# Mutating an antibody Fv against a Bacillus Cna B-type domain

A glutamate on one of the target's loops sits amid tyrosines and arginines from the starting antibody. The target is a Cna B-type domain-containing protein from Bacillus, and the binder is an Fv with heavy and light chains.

Target: PVAGYESKVSGTDITNTKVAKLTVEGTKTWNDNQATDRPSSIKVDLLQNGKVVDIKEVTAETNWKYTFEKLQAYDAEGKAYKYGVKEQPVAGYESKVKGYDITNTKVGET

Starting Fv: VH: EVQLQQSGPELVKPGASVKISCKTSGYSFTNSYIYWVKQSLGKSLEWIGGNYAGNGYPTYKQFFKGKATLTVDKSSSTAYMELRSLTSEDSAVYYCARRSLTIRERDDFWGQGTSVTVSS VL: DIVMTQSQKFMSTSVGDRVSVTCKSSQNIRNDVAWYQQKPGQSPKALIYSASQRYSGVPDHFTGSGSGTDFTLTISNVQSADLAEYFCQQTKSASRTFGGGTKLEIK

All structures here are computed, and every shift in binding is a prediction, not a measurement. Numbering runs sequentially along each chain.

That glutamate is target E61, initially contacted by heavy Y33, T59 and R99 and light R96. Nearby, CDR-H3 pairs its backbone with the target strand carrying I55 and E57. Each mutant is built on and compared with the incumbent, the best design so far.

## Heavy N55D

Predicted affinity rises. In CDR-H2, the asparagine only grazes target K65, whereas the similarly sized aspartate forms a salt bridge with it. The added negative charge probably explains the gain, and this mutant becomes the incumbent.

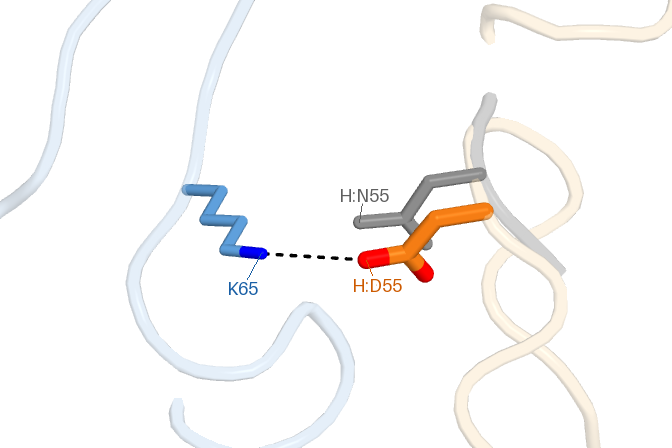
Heavy N55D beside target K65, with the old side chain gray, the new one orange and target residues blue. Dashes in these pictures mark polar contacts in a single prediction; the text follows the consensus of the predictions, so the two can differ.

## Heavy T102R

This mutant ranks higher. The CDR-H3 threonine brushes target D54, I55 and K56. Arginine forms a salt bridge with D54 and packs against K56, suggesting that this strand suits a long side chain with a positive tip. T102R joins N55D in the incumbent.

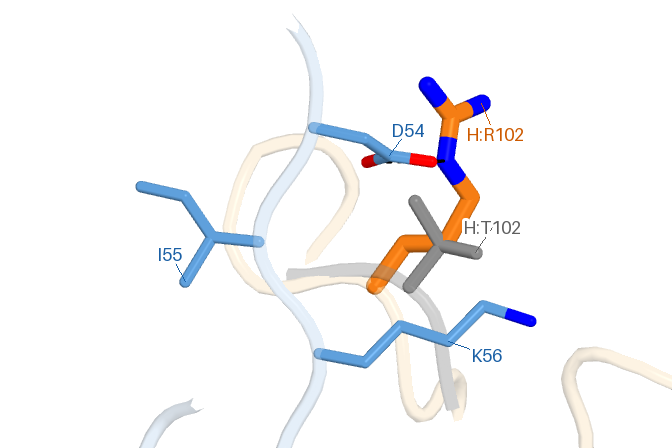
Heavy T102R with target D54, I55 and K56.

## Heavy N31Y/light R96M

By the model, this pair is far less likely to bind. In the incumbent, heavy N31 in CDR-H1 hydrogen-bonds to target K56, and light R96 in CDR-L3 forms a salt bridge with target E61. The mutant cannot be placed reliably, so its contacts are unknown. Either the tyrosine's bulk or the lost charge could be responsible, and neither mutation is kept.

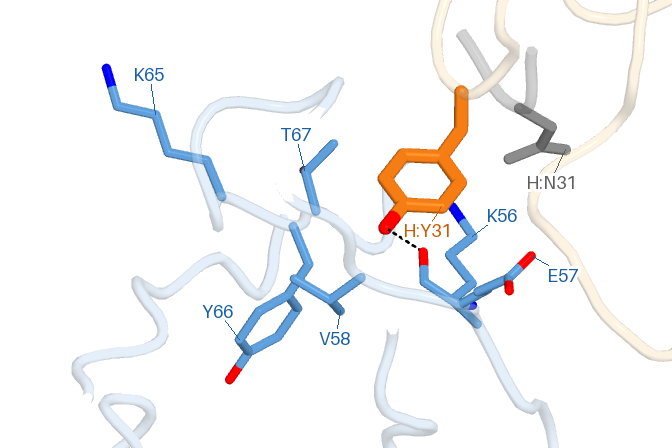
Heavy N31Y with target K56, E57, V58 and K65 to T67.

## Heavy R102Y

Predicted affinity falls sharply. Tyrosine lies against target D54, K56 and F68 and hydrogen-bonds to the backbone of E69, but gives up the arginine's salt bridge with D54. The new contacts apparently cannot replace that charge pair, so R102 stays.

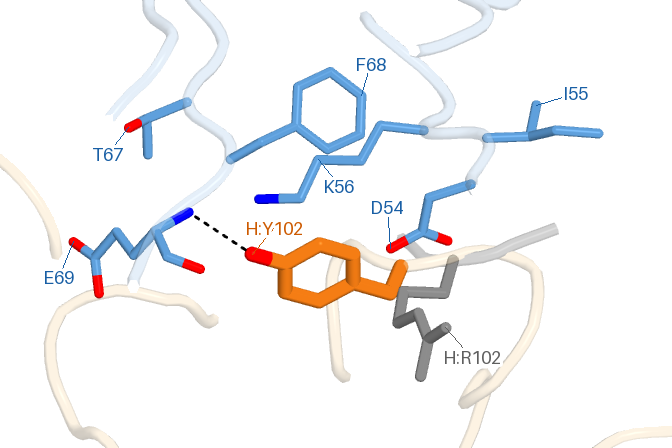
Heavy R102Y with target D54 to K56 and T67 to E69.

## Heavy Y52R

The mutant ranks much lower. Like the CDR-H2 tyrosine, arginine packs against target T62. It also contacts target K65 and hydrogen-bonds to its backbone, while heavy Y33 gains contacts with target E61 and T62. However, heavy D55 loses its bridge to K65 and ends up near the like-charged target E25. A positive charge beside K65 may be a poor substitute for the aromatic ring. Y52 is retained.

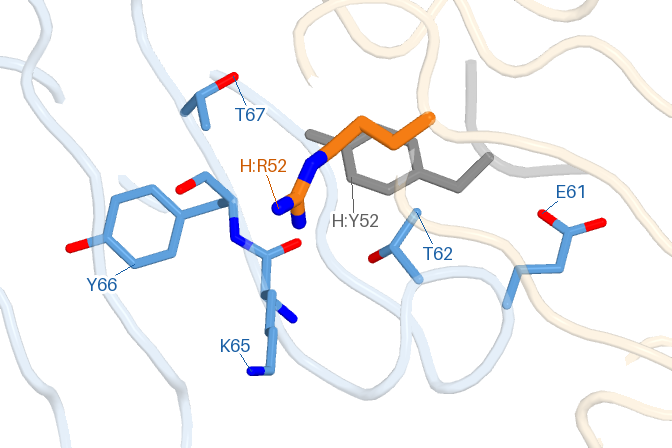
Heavy Y52R with target E61, T62 and K65 to T67.

## Heavy R99N

Binding is predicted to be far weaker. In the incumbent, this CDR-H3 arginine forms salt bridges with target E57 and E61. Asparagine, shorter and neutral, makes no lasting contact, and the pose shifts. Losing touch with this acidic patch is a plausible cause, and the mutation is dropped.

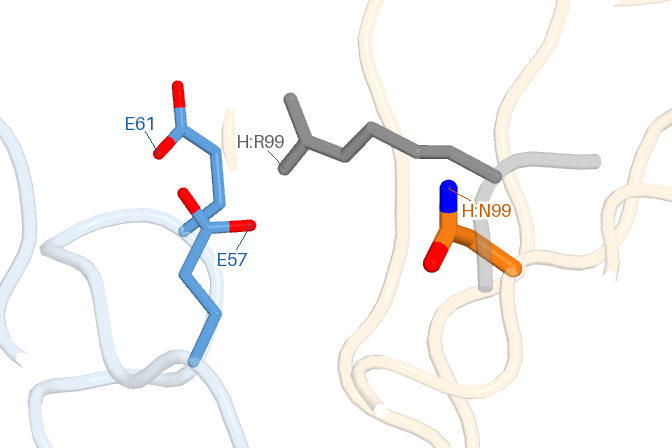
Heavy R99N with target E57 and E61.

## Heavy R102H

Predicted affinity drops steeply. Histidine preserves the packing against target K56, but, being shorter and mostly uncharged, forms no salt bridge with D54. Together with the tyrosine result, this points to charge pairing as arginine's advantage. The incumbent stands.

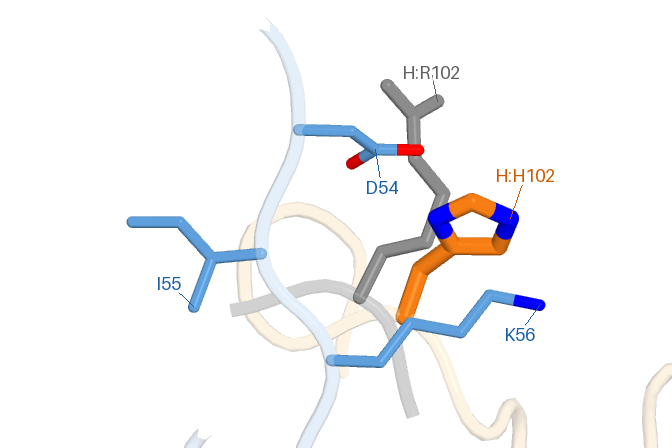
Heavy R102H with target D54, I55 and K56.

## Heavy R99H

This mutant ranks about level with the incumbent. Histidine trades the salt bridges with target E57 and E61 for a hydrogen bond to E57, while heavy R102 shifts its packing from target K56 to D54. Since asparagine loses contact altogether, position 99 may depend more on reaching the acidic patch than on a full charge. With no gain, R99 remains.

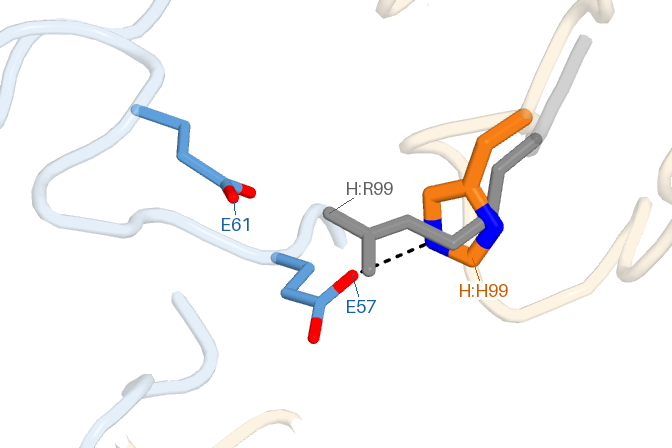
Heavy R99H with target E57 and E61.

## Heavy R99G/I103V

The model finds this mutant much less likely to bind. Glycine removes the side chain that reaches target E57 and E61. Valine shortens a CDR-H3 isoleucine that rests on target K43, I55, K56 and E57 and pairs its backbone with I55. No dependable pose emerges. The asparagine result makes R99G a suspect, but the effects cannot be separated, and both mutations are discarded.

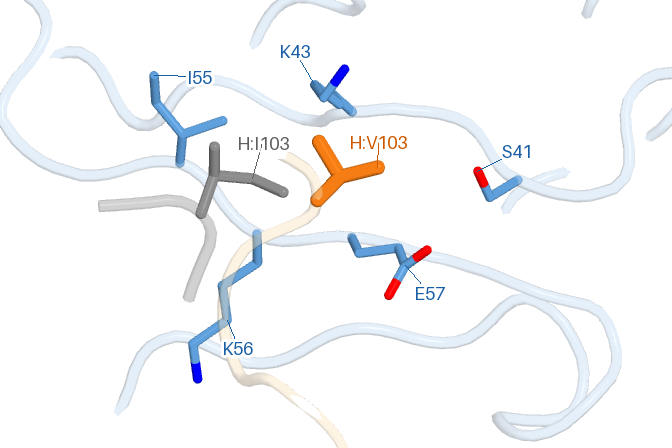
Heavy I103V laid onto the incumbent's pose, with target S41, K43 and I55 to E57.

## Heavy R106V

A large fall in predicted affinity follows. The CDR-H3 arginine forms a salt bridge with target E57, while valine makes no stable contact. Heavy T59 and R99 also lose their contacts with target E61, so R106 may help seat the neighboring interface as well. It is kept.

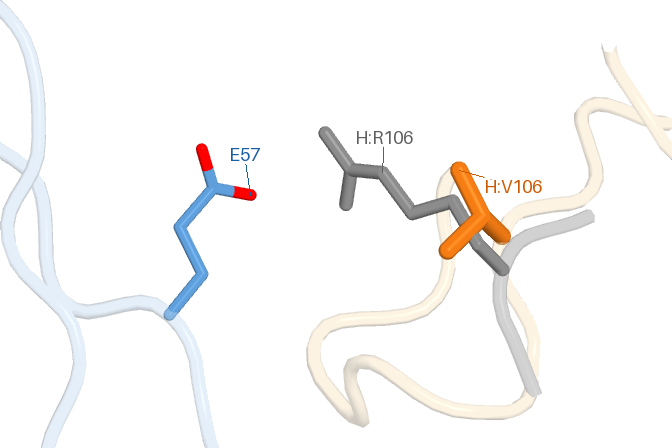
Heavy R106V with target E57.

## Heavy N31S/G54A

This pair is predicted to bind more tightly. Serine preserves the asparagine's hydrogen bond to target K56. In CDR-H2, alanine lightly touches target T67, where glycine had no steady contact. Heavy Y52 gains packing against target K65, while heavy D55 loses its salt bridge to that lysine. A subtle resettling of the loops may outweigh the loss, though neither mutation can be credited alone. Both enter the incumbent.

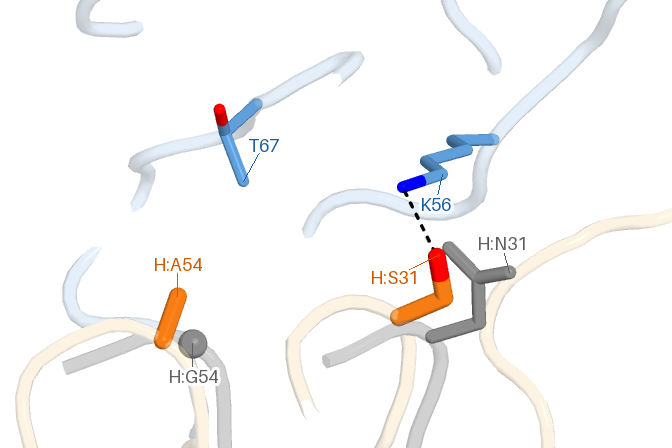
Heavy N31S/G54A with target K56 and T67.

## Heavy Y52Q/R99K

The mutant ranks far lower. Y52 now packs against target T62 and K65 and hydrogen-bonds to the backbone of T67, and glutamine retains only the T62 contact. Lysine forms a salt bridge with target E61, which R99 merely skims in this incumbent. Heavy T59 and light K92 gain hydrogen bonds to the backbones of target E61 and R38, respectively, while heavy Y57 loses its packing on E61.

Removing the ring is a plausible cause, consistent with Y52R, but the lysine's effect is not isolated. Neither mutation is carried forward.

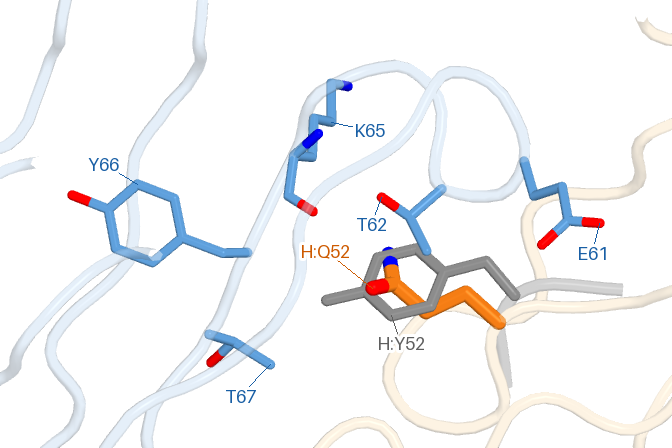
Heavy Y52Q with target E61, T62 and K65 to T67.

## Heavy D107S

Predicted affinity is essentially unchanged. Neither aspartate nor serine at this CDR-H3 position keeps contact with the target, which probably explains why removing the charge matters little. D107 stays.

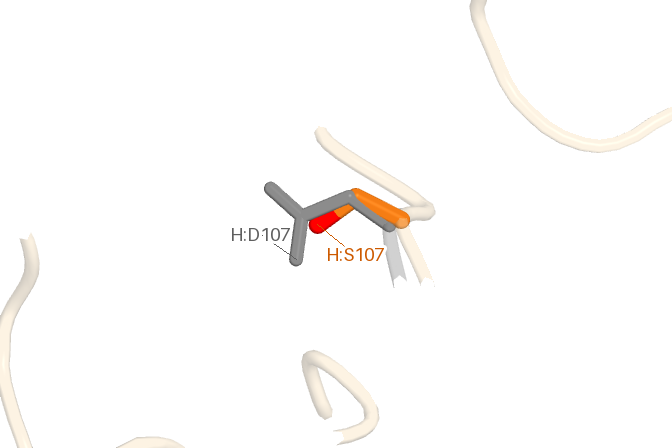
Heavy D107S, with no target residue close enough to be drawn.

## Heavy T30V/R104L

The ranking hardly moves. In CDR-H1, valine keeps the threonine's packing against target E69 but loses its hydrogen bond. In CDR-H3, leucine exchanges the arginine's hydrogen bond to the backbone of target V53 for packing against I55. These bonds may be dispensable, or gains and losses may cancel. The incumbent is unchanged.

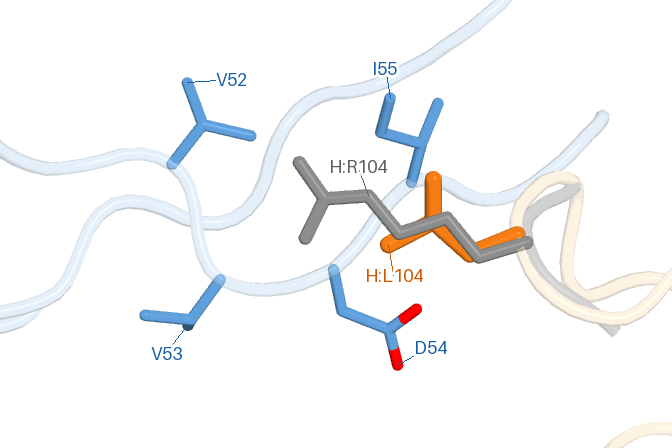
Heavy R104L with target V52 to I55.

## Heavy I103T/R104T

This mutant is predicted to bind more weakly. T103 keeps the isoleucine's backbone pairing with target I55 and its packing against K43, I55 and K56, adding contact with E57 and a hydrogen bond to the I55 backbone. T104 loses the arginine's bond to the target V53 backbone and only brushes D54 and I55. Smaller polar side chains may cover the strand less well, but the contacts do not single out a cause. Both mutations are set aside.

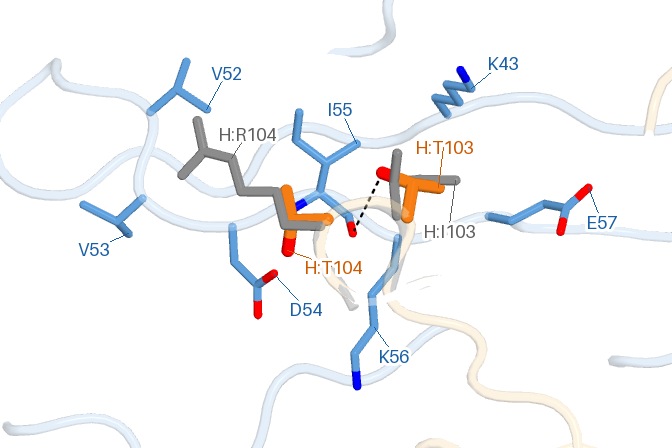
Heavy I103T/R104T with target K43 and V52 to E57.

## What the target wants

The best design carries heavy N31S/G54A/N55D/T102R. It ranks far above the start, and its interface is modelled with confidence.

Best Fv: VH: EVQLQQSGPELVKPGASVKISCKTSGYSFTSSYIYWVKQSLGKSLEWIGGNYAADGYPTYKQFFKGKATLTVDKSSSTAYMELRSLTSEDSAVYYCARRSLRIRERDDFWGQGTSVTVSS VL: DIVMTQSQKFMSTSVGDRVSVTCKSSQNIRNDVAWYQQKPGQSPKALIYSASQRYSGVPDHFTGSGSGTDFTLTISNVQSADLAEYFCQQTKSASRTFGGGTKLEIK

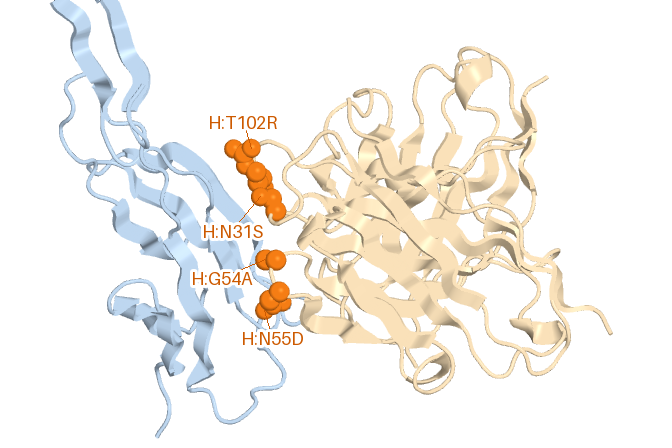
The whole final complex, with the target pale blue, the binder pale orange and side chains that differ from the start as orange spheres.

The predictions favor a CDR-H3 that pairs its backbone with the target strand through heavy L101 and I103, and meets the strand's acidic residues with arginines: heavy R102 for target D54 and heavy R106 for target E57. Around target E61, the best design retains light R96 and heavy Y33, Y57 and T59, although none is tested alone. Heavy 99 accepts arginine or histidine, despite the arginine's faint contact in the final model.

The model also prefers tyrosine at heavy 52, against target T62 and K65, and small side chains at heavy 31 and 54, with S31 bonding to target K56. Aspartate helps at heavy 55 when introduced, but its salt bridge does not persist. Heavy 30, 104 and 107 appear more permissive.

The changes to avoid, by these predictions, are rings at heavy 102, valine at 106, asparagine at 99 and arginine at 52. Shrinking heavy I103 is also suspect, though it is only tried alongside other mutations. Extra contacts offer little predicted benefit when they displace a well-matched charge or ring.